# Reading a minibinder interface, side chain by side chain

Let's begin with an arginine. It sits in a loop of our target, an IstB-like ATP-binding domain-containing protein from Actinomycetes, and offers a partner a positive charge, a long flank to lean on and a backbone open to hydrogen bonding. Every structure and every verdict here is computed, and none is measured.

Here is the target: MHTERADKLFKRLRGARLDATYEDEMRKLHRVELLIIDDLALHRLEATETSDFYELIVERHRTASTIITSNREPPEILTMMADPLLAQSAMDRLQSAAYELVVEGESYRQRQKPRPANPAHTNPSD

And here is our 64-residue starting minibinder: SNEIKKEMIKELIRIYEKAGKDGPKIIFIDYSDDEYEYQYTIYIPGPGDDEEYVRARVRKKENN

That arginine is target R62, and the binder meets it with S32, E37 and K61. Nearby, the binder's first strand pairs backbone to backbone with target T66, I68 and S70, while its helix lies across target E33, L34 and I36. Each trial makes substitutions in the running best, which for now is this starting design.

## Trial 1: F28N and R55V

We try F28N with R55V, and the predicted effect is negative. Binder F28, on the first strand, nestles among target I68, P74, I77, M91, L94 and Q95. Binder R55, on the third, forms a salt bridge with target E100. The variant cannot be placed reliably. Losing either the ring in that greasy pocket or the charge pair could be responsible.

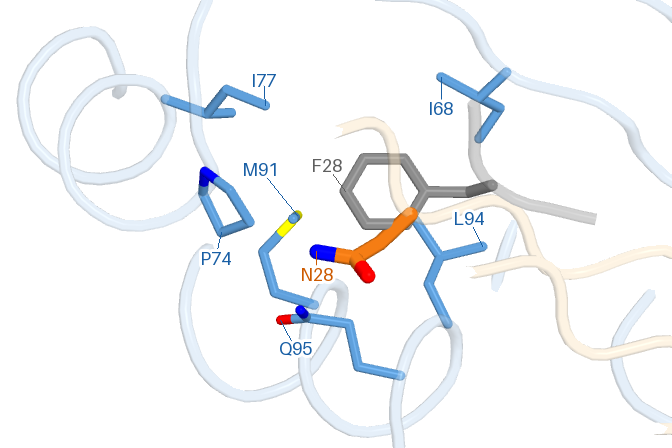
F28N is laid onto the earlier pose near target I68, P74, I77 and M91, with the old side chain gray, the new one orange and target residues blue. Each close-up shows one of several predicted models, with close polar atoms joined by dashes; the description keeps to bonds found in a majority of the models.

## Trial 2: A56K

On its own, A56K ranks lower. The alanine, on the binder's third strand, only grazes target L101. A long, charged lysine may be hard to accommodate in this arrangement, but we have no trustworthy pose to check.

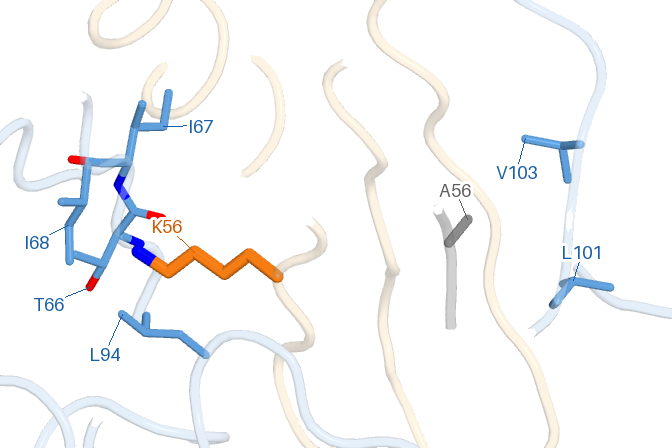
A56K is overlaid on the earlier pose beside target I67, L94 and L101.

## Trial 3: I4L and A56K

Pair I4L with A56K, and the design is less likely to bind, by the model. Binder I4 rests against target E33 from the helix, and the variant's placement is uncertain. Evidently, leucine here does not rescue the lysine.

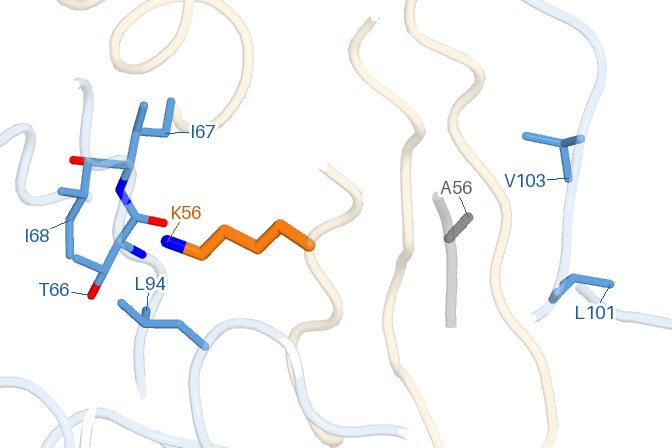
A56K from this pair is superimposed on the earlier pose, with target I68, L101 and V103.

## Trial 4: I4L and Q39I

Combining I4L with Q39I is predicted to weaken binding. Binder Q39, on the second strand, hydrogen-bonds to the backbone of target R93, which an isoleucine side chain cannot do. That is a plausible cost, though no dependable pose emerges and the change beside target E33 may contribute.

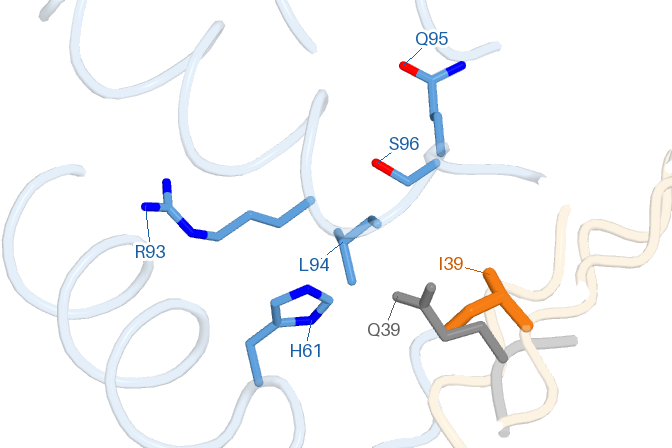
Q39I is shown with target H61, R93 and L94.

## Trial 5: D30P and D50M

Next come D30P and D50M, and the variant ranks lower. Binder D30, on the first strand, hydrogen-bonds to target H61 and pairs with the backbone of target T66. Binder D50, in a loop, merely brushes target R109. Proline lacks a backbone amide hydrogen, so it could disrupt strand pairing, but the new contacts are unresolved.

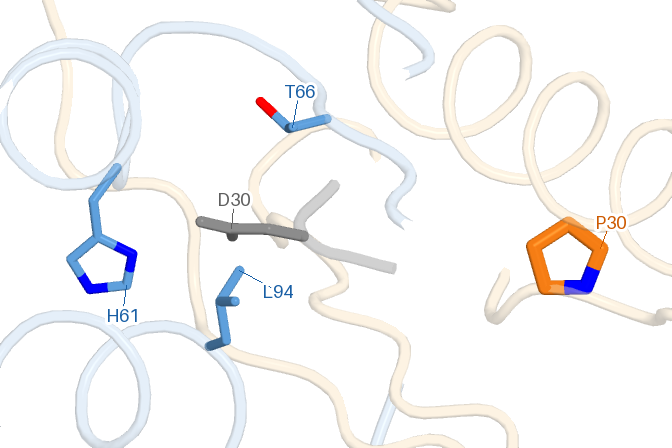
D30P is laid onto the earlier pose near target H61, T66 and L94.

## Trial 6: I13L and I26Y

With I13L and I26Y, the predicted effect is positive. Position 13, in the binder's helix, makes no lasting target contact before or after. On the first strand, binder I26 lies against target S70 and P74. Tyrosine keeps the backbone bond to S70 and spreads over target R72, E73 and P74. The binder shifts, bringing its K25 against target T69. The broad ring probably suits this loop-to-helix corner, although neither substitution is tested alone. Both enter the running best.

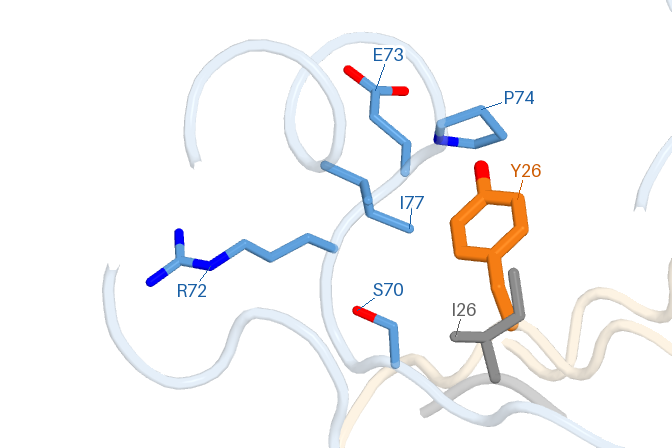
I26Y appears beside target S70, R72, E73 and P74.

## Trial 7: P24Q and K61Q

The loop substitutions P24Q and K61Q leave the ranking about level. In a shifted pose, binder Q24 hydrogen-bonds to the backbone of target N71, which proline only skims. Meanwhile, binder Q61 gives up lysine's hydrogen bond and packing with target R62. Gain and loss may cancel, or both may matter little. We keep neither.

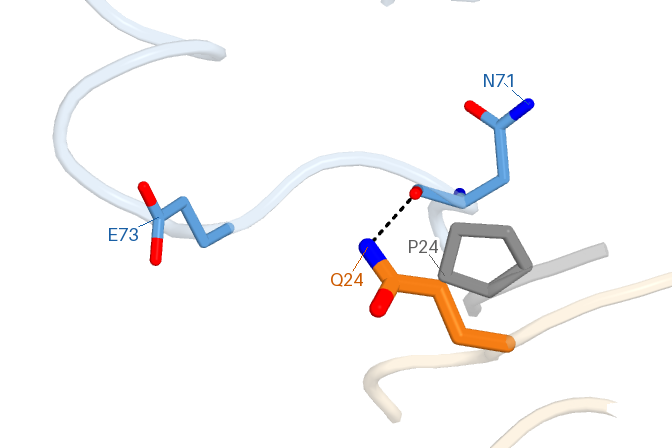
P24Q is drawn with target N71 and E73.

## Trial 8: K25G and D30Y

Together, K25G and D30Y are predicted to weaken binding. Glycine strips away binder K25's salt bridge to target D39 and its packing against target T69. Tyrosine keeps the backbone pairing with target T66, leans on target H61 and R62 and bonds to the latter's backbone, but loses the hydrogen bond to H61. The pose moves, and binder E37 stops packing against target R62. Perhaps the bulky ring disturbs this polar cluster, or glycine loosens the first strand.

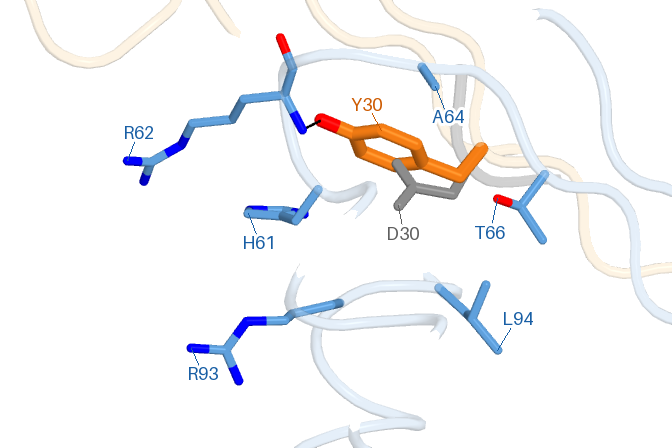
D30Y is shown among target H61, R62 and T66.

## Trial 9: F28R and V54Y

Now take F28R with V54Y: the design ranks far lower. Binder V54, on the third strand, has no persistent target contact, whereas binder F28 fills the hydrophobic pocket. Burying a charge there should be costly, which fits the result with polar asparagine. Still, no reliable pose emerges, and the tyrosine may share the blame.

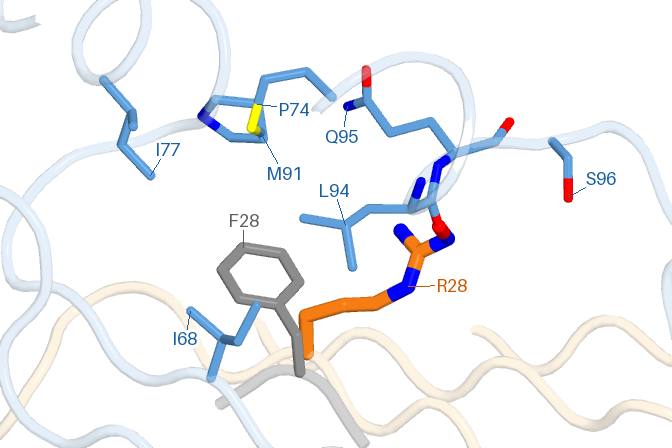
F28R is drawn with target I68, P74, I77, M91 and L94.

## Trial 10: I4H and K61Q

For I4H with K61Q, the predicted effect is roughly neutral. Histidine loses isoleucine's packing against target E33 and L34, and glutamine trades target R62 for a hydrogen bond to the backbone of target V102. As the pose shifts, binder K25 gains a backbone bond to target S70, while binder R57 stops resting on target S96. The rearrangement brings no net advantage, so the running best stands.

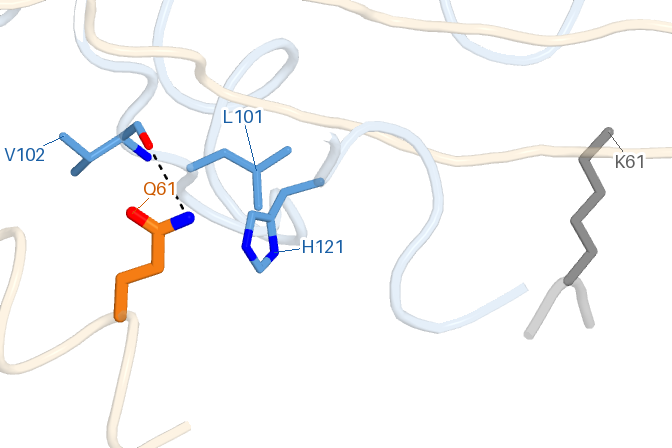
K61Q appears near target L101, V102 and H121, with the old binder laid onto the new pose.

## Trial 11: R14K and A56K

Put R14K with A56K, and the design is more likely to bind, by the model. In the helix, R14K gives up a salt bridge to target D38. Binder position 56 swaps a glancing contact with target L101 for one with target S96. The binder resettles, its Q39 now lying against target L94 instead of bonding to target R93.

These contacts don't readily explain the gain. Remember that A56K alone ranks lower in the starting design, so its effect may depend on the surrounding sequence and pose. We carry both substitutions forward.

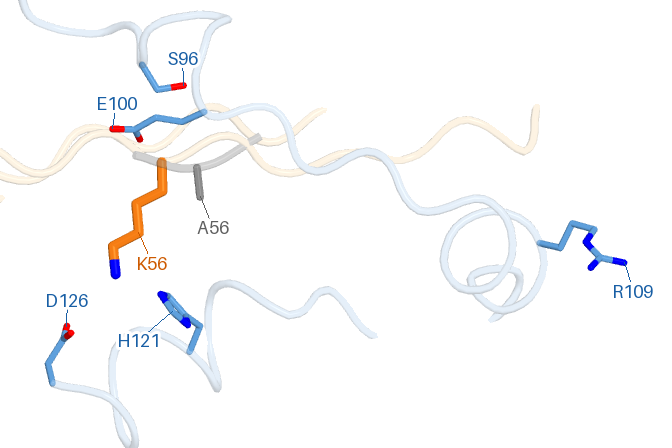
A56K is shown with target S96, E100 and R109.

## Trial 12: E7L

E7L ranks about the same as the running best. The glutamate, in the binder's helix, lies against target M1 and L34, while leucine hardly reaches them in a shifted pose. A greasier side chain does not guarantee closer packing, and glutamate stays.

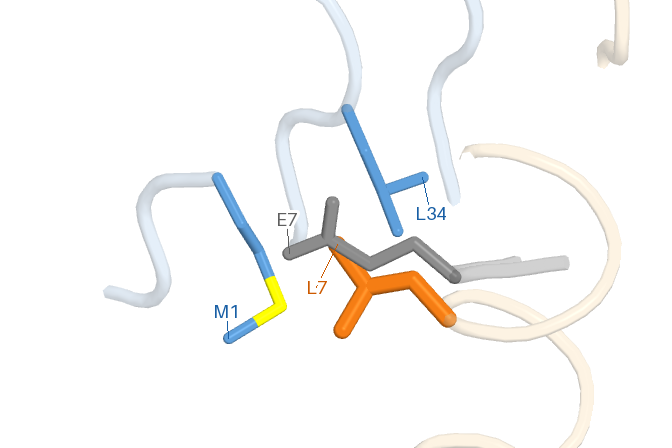
E7L is drawn beside target M1 and L34.

## Trial 13: K25E

Reversing a charge with K25E leaves predicted binding essentially unchanged. The salt bridge to target D39 goes and contact with target T69 fades, while binder R57 picks up target A97. That bridge seems dispensable, though we retain the lysine.

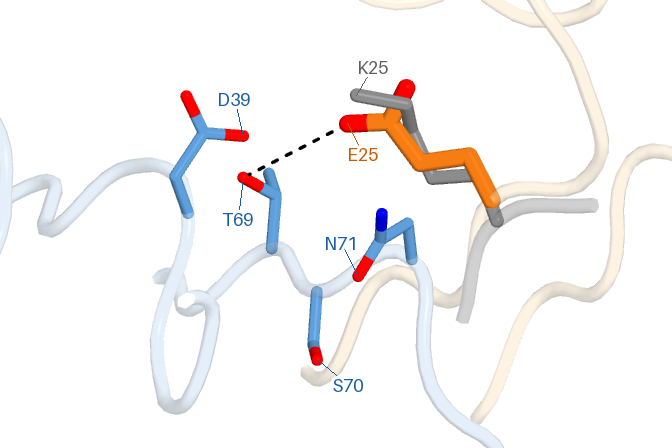
K25E appears with target D39, T69, S70 and N71.

## Trial 14: E52P

E52P is predicted to strengthen binding. The glutamate, in a binder loop, just brushes target R115 and P116, and proline has no stable target contact. The pose shifts, and binder K25 loses its bridge to target D39. Contacts offer no explanation, although proline might help by stiffening the loop. It joins the running best.

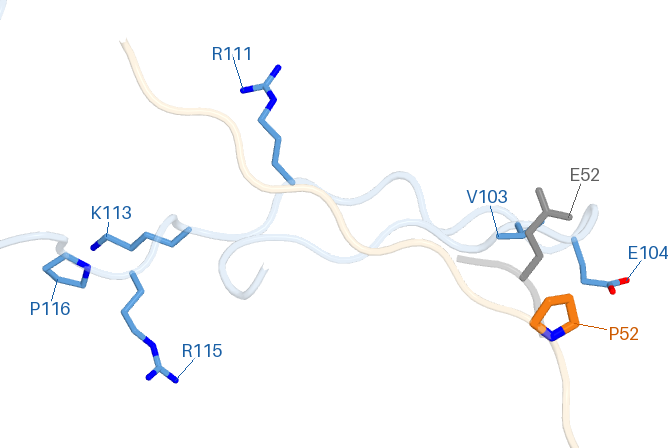
E52P is shown with target K113, R115 and P116.

## Trial 15: I4L

Tested alone, I4L has little predicted effect. Both isomers rest against target E33, so this helix position appears indifferent to where the side chain branches. Isoleucine stays.

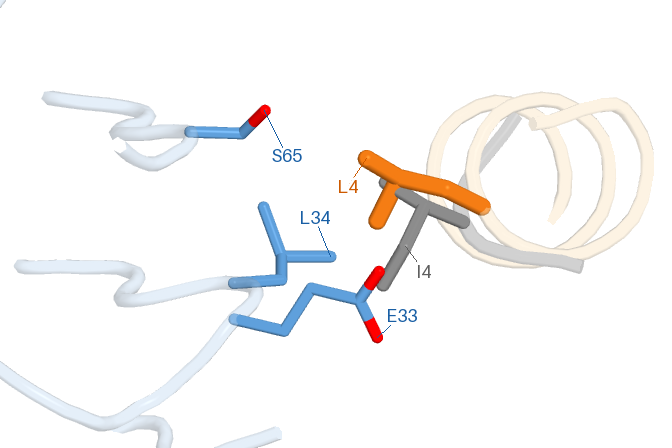
I4L is drawn near target E33, L34 and S65, with the old binder laid onto the new pose.

## Trial 16: D30M and V54M

With D30M and V54M, the design is less likely to bind, by the model. Binder M30 keeps the backbone pairing and packs widely, against target I57, R60, H61, T66, R93 and L94, but forfeits the hydrogen bond to H61. Binder M54 loses valine's faint touch on target E100 through V102.

Elsewhere, binder F28 gains target L94, binder Q39 returns from L94 to target R93, and binder R57 loses its bonds to the backbone of target D92 and Q95. Added packing apparently fails to repay these losses.

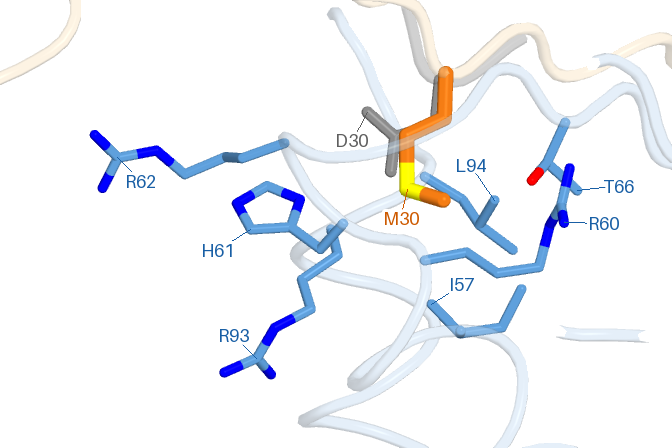
D30M is shown among target I57, R60, H61, T66 and L94.

## What this target wants from a binder

The overall best carries I13L, R14K, I26Y, E52P and A56K. It ranks far higher than the start, and its interface is predicted with confidence.

Here is its sequence: SNEIKKEMIKELLKIYEKAGKDGPKYIFIDYSDDEYEYQYTIYIPGPGDDEPYVRKRVRKKENN

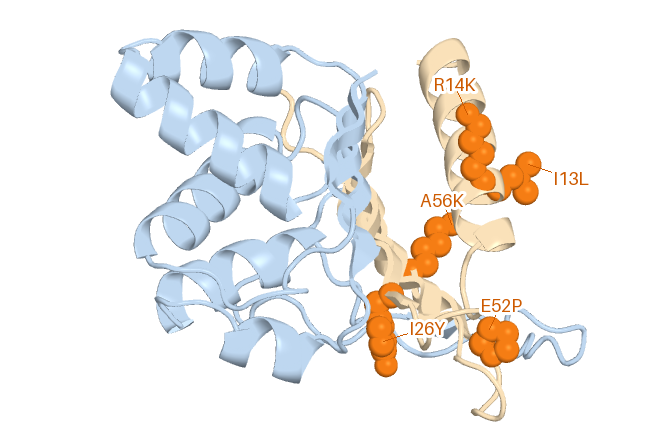
The whole complex shows the target in pale blue and the binder in pale orange, with side chains that differ from the start as orange spheres.

So what do the predictions favor? First, a binder strand whose positions 26, 28 and 30 pair with the backbone of target S70, I68 and T66. Along it, they favor tyrosine at 26 against target R72 through P74, phenylalanine at 28 in the hydrophobic pocket, and aspartate at 30 bonding to target H61. Each preference is inferred from paired substitutions.

Around that strand, the favored design lays hydrophobic M8, L12 and I15 on target L34, I67 and T69. Its polar S32, E37 and K61 surround our opening arginine, and its R57 reaches the backbone of target D92 and Q95. Proline is favored at binder position 52 without any lasting contact, while positions 4, 7, 24 and 61 tolerate the substitutions tried once Y26 is in place.

The predictions argue against polar or charged side chains at binder position 28, and against proline or bulky replacements at 30, even ones that touch more of the target.